Mutating a nanobody against limonene-1,2-epoxide hydrolase

The target is a bacterial limonene-1,2-epoxide hydrolase: MSNSDVITAFCEAWAERDLDKIMDFFTDDAVYHNIPVDPASVGKEEIRAVIESFTAAPQSIEFKVHHQAESSDGVVMNERTDVFRIGDGAIQLRVMGTFELTDGKISAWRDYFDMQQYMNQLPQQGQSS

The starting nanobody, numbered sequentially rather than by an antibody scheme, is: QVQLQESGGGLVQAGGSLRLSCAASGSTSGTLIMGWYRQAPGKQRELLASISFMGFTNYADSVKDRFTISRDNAKNTVYLQINSLKPEDTAVYYCNSKIYDDDGKLRDYWGQGTQVTVSS

Computed backbone of the complex, before any changes:
């Protein structure tokens, strides 16, 4: 199973919103970083806490991978849209992701995205006044 | 229906700190963003900090070095740590939550507020 195949399966696993299944893709000491947001999450305990917050509110989650490539040294990169459906609304996050793998598990995951594009989709404080 | 209850306000000397709490109860699923506001006498209510369902935070420039928003999802509680307090921070502090209710409509919920008074 190529590193690219592992990341395809990882992205697809989000549709089930099964936290334990998602967490099984990581090494014990993995580093997850949403680049606009410091600090990174280090180790499964910190990563689980962040992933849990992502899965609590939405009724559905879909990581729509548009393009994916693997470097000669096994780093996987993809362009995707992460869709979170909550109530009648949807939050769409346009992301470039980079994944480093060790023995078929994610050891580093970095997501590059525009934080303001995300925040602009949330209801604005005072927007109706 | 959602109810928000603020606590943690009070009288504090300048330079001091308080931790405000906002406990949410009721039908809290579908919460998109929670925020802390304040209103001083004769002033408009102003946004201080917010935290989204993904845990991402935003701060007003006037407070970003002194105030920290956080949450405890297990308790449905959002906190505002307010440090290095000045007399001009004296205000009623309010919690807000924006939630998609069961009918799919976006609703605003406000707490009753907690008074913070900073003496010189």
């Amino acid at each position: 199973m190529s590193n690219s195949d592992v990341i395809t399966a990882f992205c697809e696993a989000w549709a089930e919103r099964d936290l334990d299944k998602i967490m099984d893709f990581f090494t014990d000491d993995a580093v997850y970083h949403n680049i606009p947001v410091d600090p990174a999450s280090v180790g499964k305990e910190e990563i689980r806490a962040v992933i849990e917050s992502f899965t609590a509110a939405p009724q559905s989650i879909e990581f729509k991978v548009h393009h994916q490539a693997e470097s000669s040294d096994g780093v996987v990169m993809n362009e995707r849209t992460d869709v979170f459906r909550i109530g009648d609304g949807a939050i769409q996050l346009r992301v470039m992701g980079t994944f480093e793998l060790t023995d078929g598990k994610i050891s580093a995951w970095r997501d590059y995205f525009d934080m303001q594009q995300y925040m602009n989709q949330l209801p604005q404080q005072g927007q109706s006044s | 229906q959602v109810q928000l209850q603020e606590s943690g306000g009070g009288l504090v000397q300048a330079g001091g700190s308080l931790r405000l709490s906002c406990a949410a109860s009721g039908s809290t699923s579908g919460t998109l963003i929670m925020g802390w506001y304040r209103q001083a006498p004769g002033k408009q209510r102003e946004l201080l900090a917010s935290i989204s369902f993904m845990g991402f935070t935003n701060y007003a420039d006037s407070v970003k070095d002194r105030f920290t928003i956080s949450r405890d999802n297990a308790k449905n509680t959002v906190y505002l740590q307010i440090n290095s307090l000045k007399p001009e921070d004296t205000a009623v502090y309010y919690c807000n939550s924006k939630i998609y209710d069961d009918d799919g409509k976006l609703r605003d919920y406000w707490g009753q507020g907690t008074q913070v008074t900073v003496s010189s």

All structures and outcomes here are computed rather than measured, so every statement about binding is a prediction drawn from a modelled interface.

The first candidate carries Met54Lys in CDR2, where the methionine lies against the target's Phe54, Phe84 and Tyr118. Predicted binding is about the same, and the starting design remains the current lead. The nanobody settles into a different pose, with the lysine forming a salt bridge to target Asp38. Because the binder has moved, the tie says little about whether the original aromatic site would accept a charge.

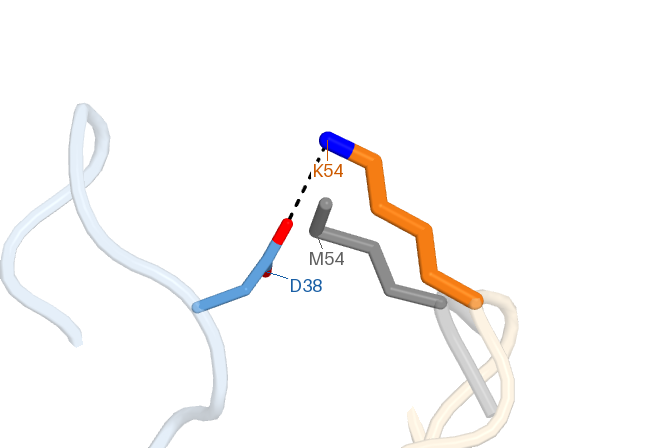
Met54Lys near target Asp38, with the old binder laid onto the new pose, the old side chain in gray, the new one in orange and the target's residues in blue. The close-ups each come from a single predicted structure, whose polar contacts are dashed; a bond that most other predictions lack is treated as absent in the text.

Next come two CDR2 mutations together, Ser52Ala and Phe53Glu. The serine touches and hydrogen-bonds to target Tyr118, while the phenylalanine covers the target's Ala57, Pro58, Phe84 and Ile86. This candidate comes out far behind in the prediction and is dropped. No reliable pose emerges, so there are no new contacts to read. Removing a hydrogen-bonding group and putting a carboxylate on a nonpolar patch could both be costly, but their effects cannot be separated.

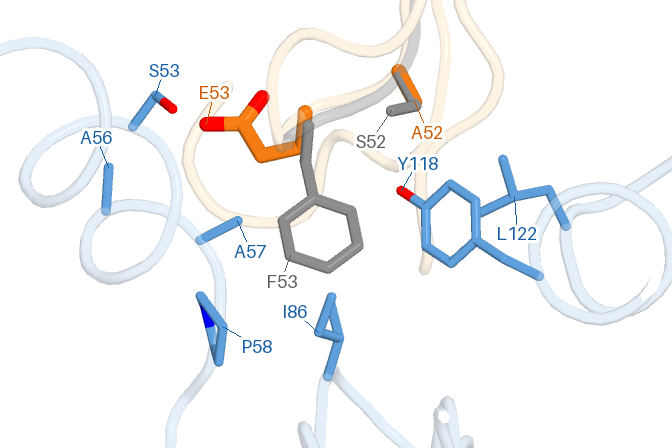
Ser52Ala and Phe53Glu, with the variant laid onto the earlier pose, among target Ser53, Ala57, Pro58, Ile86, Tyr118 and Leu122.

In CDR1, Ile33Phe replaces a side chain that only grazes the target's Leu122, Pro123 and Gln125. The modelled interaction gets weaker, so the isoleucine stays. The ring does rest on target Pro123, but the binder's framework Arg71 loses its hydrogen bond to target Ser53. Possibly the extra bulk shifts the nanobody enough to give up more than it gains.

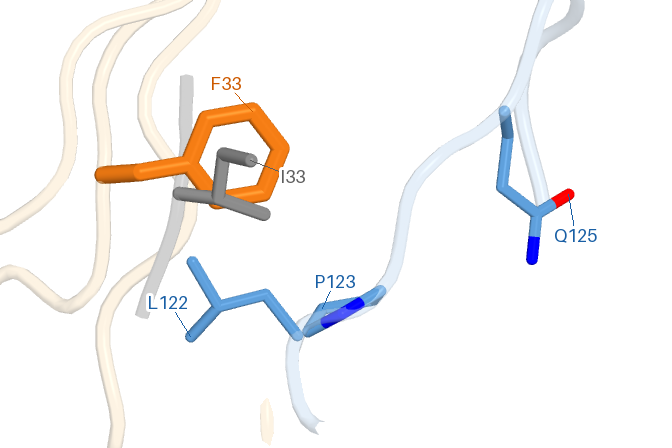
Ile33Phe beside target Leu122, Pro123 and Gln125.

Ser52Asp changes the CDR2 serine that hydrogen-bonds to target Tyr118. The mutation is predicted to stabilize the complex, and this candidate becomes the current lead. Aspartate keeps both the bond and the packing against the tyrosine, while binder Gly104 in CDR3 gains a backbone-to-backbone hydrogen bond with target Asp88. A carboxylate is a good acceptor for a phenolic hydroxyl, which may explain the gain, though the new CDR3 bond could contribute too.

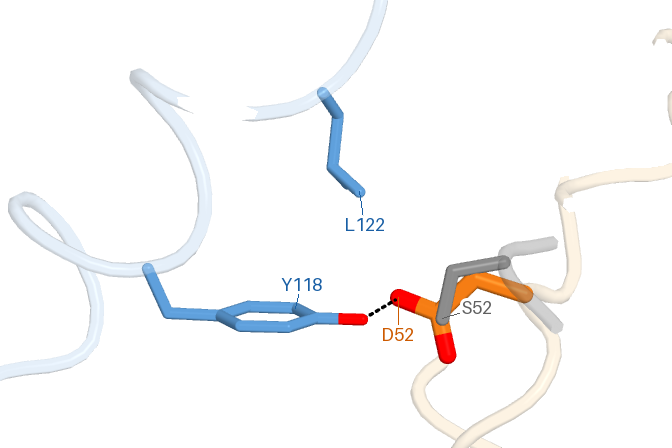
Ser52Asp with target Tyr118 and Leu122.

On that background, Ile33Leu in CDR1 is paired with Asn58Gln in CDR2. In the current lead, the isoleucine lies against target Gln125 and the asparagine just brushes target Met119. Predicted binding is stronger, and both mutations are carried forward. The leucine keeps the Gln125 contact, and the glutamine now sits properly against Met119. Its extra methylene plausibly supplies the reach, but leucine's different branching may also matter, and neither mutation can be credited alone.

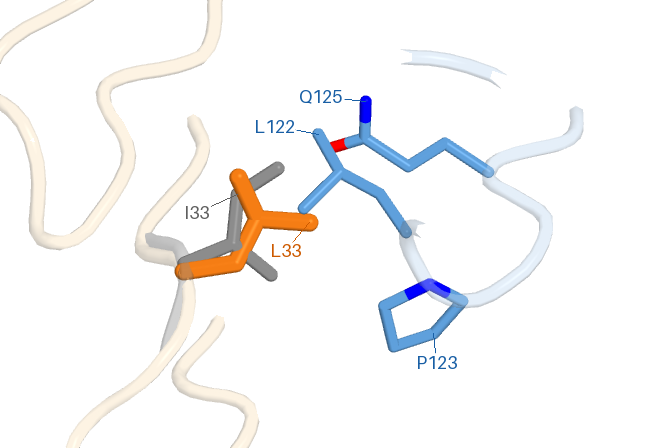
Ile33Leu alongside target Leu122, Pro123 and Gln125.

Another pair combines Leu32Phe in CDR1 with Ser50Asn in CDR2. The leucine contacts target Pro123, and the serine hydrogen-bonds to target Gln125. Together the mutations are expected to hurt, and neither is kept. The phenylalanine spreads across the target's Ile86, Ile91, Leu122 and Pro123, but the asparagine finds no lasting partner. Binder Leu33 also comes away from target Gln125, binder Met54 from target Leu93, and binder Arg71 from target Ser53. The lost hydrogen bonds and packing may outweigh the broader nonpolar contact, whichever mutation is responsible.

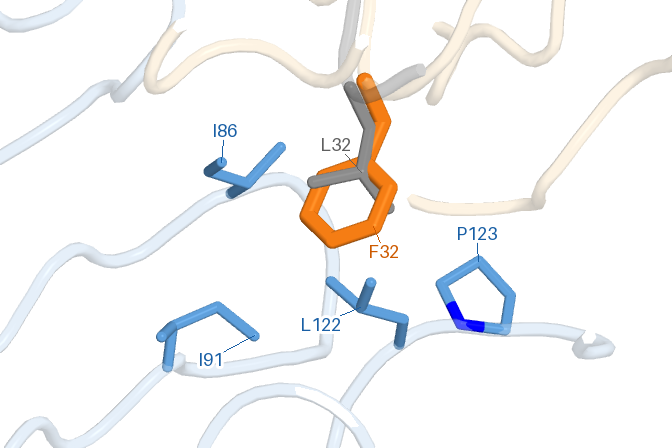
Leu32Phe among target Ile86, Ile91, Leu122 and Pro123.

Phe53Tyr and Met54Ile alter neighbors in CDR2. The phenylalanine sits on the target's Ala57, Pro58, Phe84, Ile86 and Ile91, with its backbone hydrogen-bonded to target Ser53, and the methionine reaches the target's Phe54, Phe84, Leu93 and Tyr118. The modelled interaction gets much weaker, leaving the current lead in place. Tyrosine keeps the same packing partners but lacks the backbone bond, isoleucine misses Phe84 and Leu93, and binder Phe56 loses touch with target Asn34. A shorter, branched side chain probably fills the methionine's site poorly, although the tyrosine's hydroxyl may share the blame.

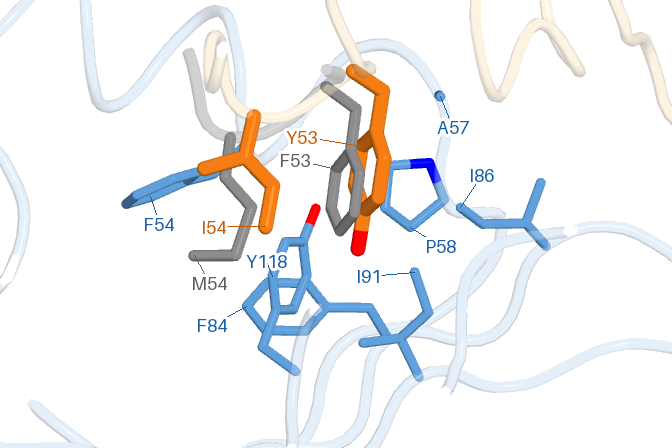
Phe53Tyr and Met54Ile with target Phe54, Ala57, Pro58, Phe84, Ile86, Ile91 and Tyr118.

Gly30Ser adds a side chain in CDR1, where the glycine makes only glancing contact with target Ala57 and Ile86. The prediction is essentially unchanged, so the glycine is retained. The serine hydrogen-bonds to target Gln59, while binder Met54 loses target Leu93. A hydrogen bond at the edge of an interface often just replaces one to water, which may be the case here.

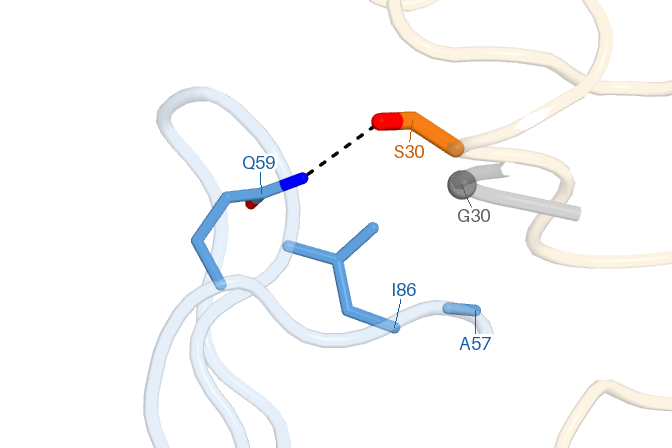
Gly30Ser near target Ala57, Gln59 and Ile86.

Phe53Tyr now appears alone, changing the CDR2 ring that covers the target's Ala57, Pro58, Phe84, Ile86 and Ile91. It comes out behind in the prediction and is set aside. All those contacts survive, as does the backbone bond to target Ser53, and the only loss is between binder Met54 and target Leu93. That contact also vanishes with Gly30Ser at no evident cost, so the contacts do not explain the result. One possibility is that the hydroxyl sheds water near nonpolar residues without gaining a partner. The larger drop for the earlier pair suggests that Met54Ile adds a penalty, at least alongside the tyrosine.

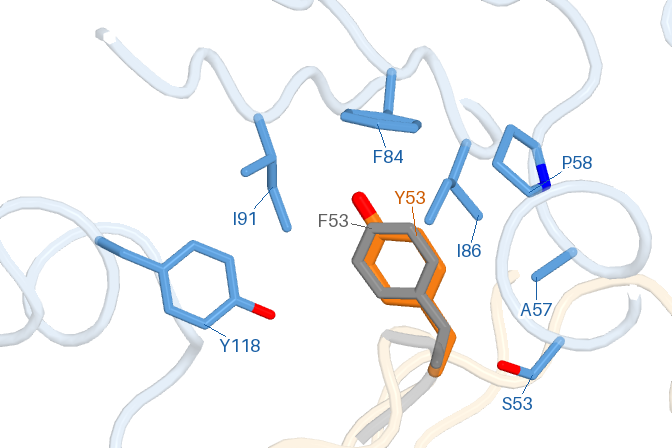
Phe53Tyr with target Ser53, Ala57, Pro58, Phe84, Ile86 and Ile91.

Gly30Ala returns to the CDR1 glycine that skims target Ala57 and Ile86. Predicted binding stays level, and the mutation is not adopted. Alanine makes the same faint contacts, and binder Met54 again lets go of target Leu93. With serine and alanine both neutral, this position seems to tolerate small side chains without profiting from them.

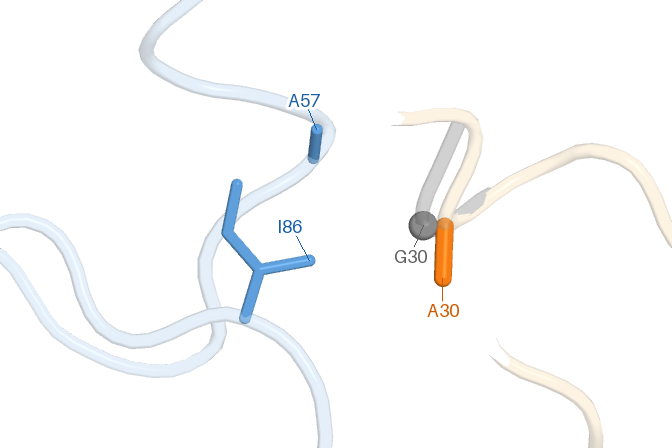
Gly30Ala beside target Ala57 and Ile86.

Phe56Lys replaces the CDR2 ring that nestles among the target's Asn34, Val37, Phe113, Met115 and Tyr118. It is predicted to destabilize the complex severely and is discarded. Of those partners, lysine keeps only Met115. The binder's Met54, Arg71 and Lys98 also lose their respective contacts with target Leu93, Ser53 and Pro123. A slender, charged chain is probably a poor substitute for a broad ring in this largely hydrophobic site.

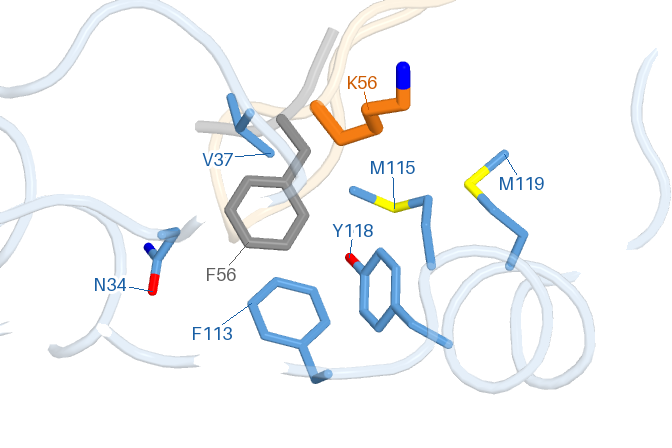
Phe56Lys among target Asn34, Val37, Phe113, Met115, Tyr118 and Met119.

Asp52Leu swaps out the CDR2 aspartate that touches and hydrogen-bonds to target Tyr118. Predicted binding is far weaker, so the aspartate stays. Leucine lies against target Tyr118 and Leu122, and binder Lys98 picks up target Gln125, but the hydrogen bond to the tyrosine is gone. So are the links from binder Arg71 to target Ser53 and from binder Met54 to target Leu93. Since leucine roughly matches aspartate in shape, the comparison suggests that this position needs a polar partner for the tyrosine more than additional packing.

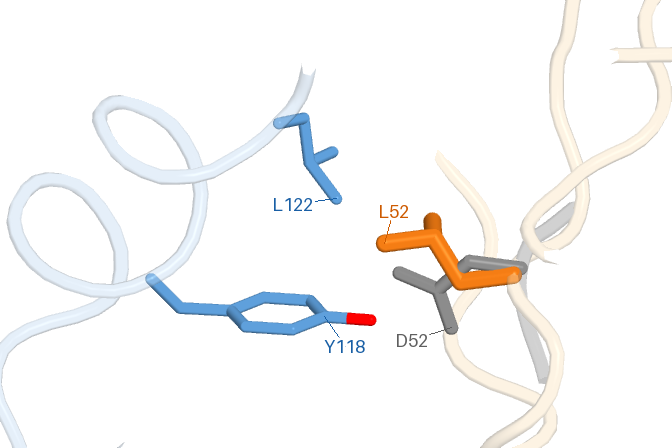
Asp52Leu with target Tyr118 and Leu122.

The next candidate joins Phe56Tyr in CDR2 to Lys98Arg in CDR3. The phenylalanine contacts the target's Asn34, Val37, Phe113, Met115 and Tyr118, and the lysine leans on target Pro123. The pair falls far behind in the prediction and is not kept. Tyrosine trades packing on Asn34 for a hydrogen bond to it and retains the other partners. Arginine extends along target Pro123, Gln124 and Gln125, bonding to the Gln124 backbone. The binder's Leu33 and Asp52 gain target Leu122, while its Met54 loses target Leu93. These mostly richer contacts do not account for the drop. Burying a hydroxyl may be expensive, but the arginine could equally be at fault.

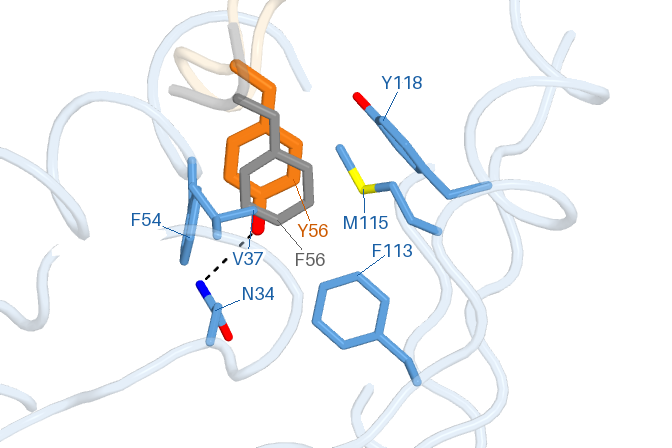
Phe56Tyr among target Asn34, Val37, Phe54, Phe113, Met115 and Tyr118.

Phe56Trp changes the same CDR2 ring, set against target Asn34, Val37, Phe113, Met115 and Tyr118. The modelled interaction gets stronger, making this candidate the current lead. Tryptophan holds all those partners and also reaches target Phe54. The backbones of binder Met54 and Gly55 gain hydrogen bonds to target Ser53, although binder Phe53 slips off target Ala57 and binder Met54 off target Leu93. The larger indole probably fills the hydrophobic site more completely and seats the loop better against the serine.

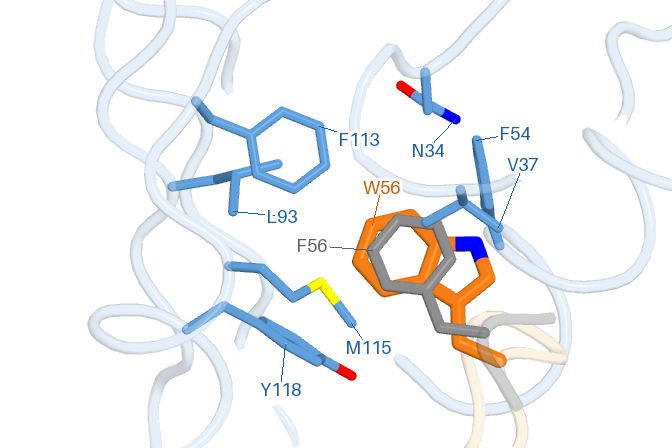
Phe56Trp among target Asn34, Val37, Phe54, Leu93, Phe113, Met115 and Tyr118.

Leu32Val shortens the CDR1 side chain resting on target Pro123. Predicted binding is much the same, and the current lead keeps its leucine. Valine touches target Ile86 as well as Pro123, and binder Asp52 gains target Leu122, but binder Gly55 loses its backbone bond to target Ser53. These small changes may simply cancel.

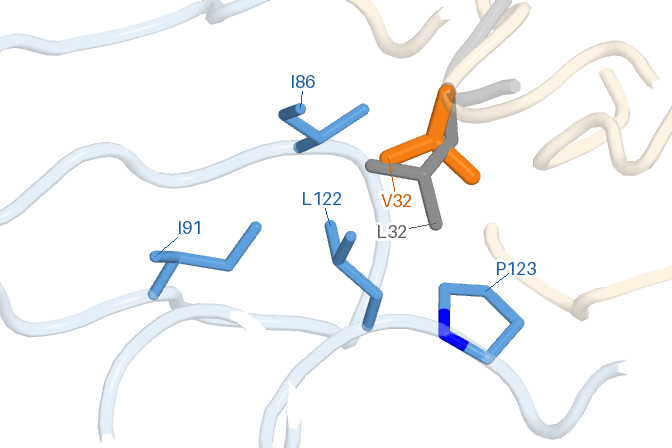
Leu32Val near target Ile86, Ile91, Leu122 and Pro123.

The best design overall carries Ile33Leu, Ser52Asp, Phe56Trp and Asn58Gln. It comes out far ahead of the starting nanobody in the prediction, and its interface is modelled with confidence. Its sequence is: QVQLQESGGGLVQAGGSLRLSCAASGSTSGTLLMGWYRQAPGKQRELLASIDFMGWTQYADSVKDRFTISRDNAKNTVYLQINSLKPEDTAVYYCNSKIYDDDGKLRDYWGQGTQVTVSS

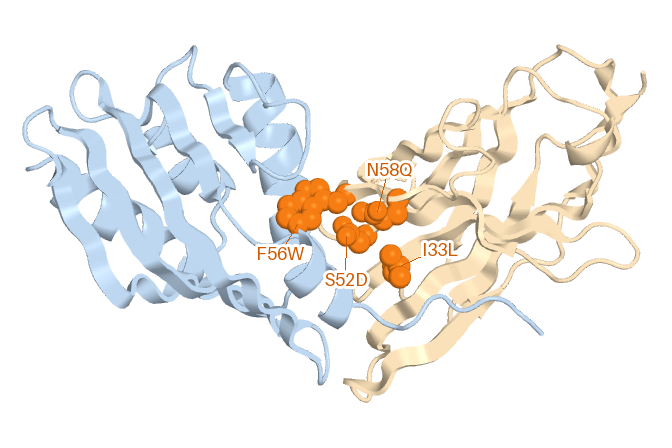
The whole final complex, with the target in pale blue, the binder in pale orange and the side chains that differ from the start as orange spheres.

Against this target, the predictions favor an interface centered on CDR2. Binder position 56 does best with a large aromatic, tryptophan, among the target's Val37, Phe54, Phe113, Met115 and Tyr118. Position 53 prefers phenylalanine against target Pro58, Phe84, Ile86 and Ile91, and a flexible methionine at 54 suits target Phe54, Phe84 and Tyr118. Position 52 calls for a hydrogen-bonding partner for that tyrosine, with aspartate ahead of serine. Leucine at 33 and glutamine at 58 are favored as a pair.

Around this core, the best model holds target Ser53 with the CDR2 backbone and framework Arg71, and target Gln125 with binder Ser50. CDR3 covers target Ile86 and Pro123, and engages target Asp88 through the binder's Gly104 backbone and a Lys105 salt bridge. Small residues at binder position 30 and valine at 32 make little predicted difference. The predictions argue against lysine at 56, leucine at 52, tyrosine at 53 and phenylalanine at 33, and they do not reliably reward extra contacts, especially those gained at the expense of existing hydrogen bonds.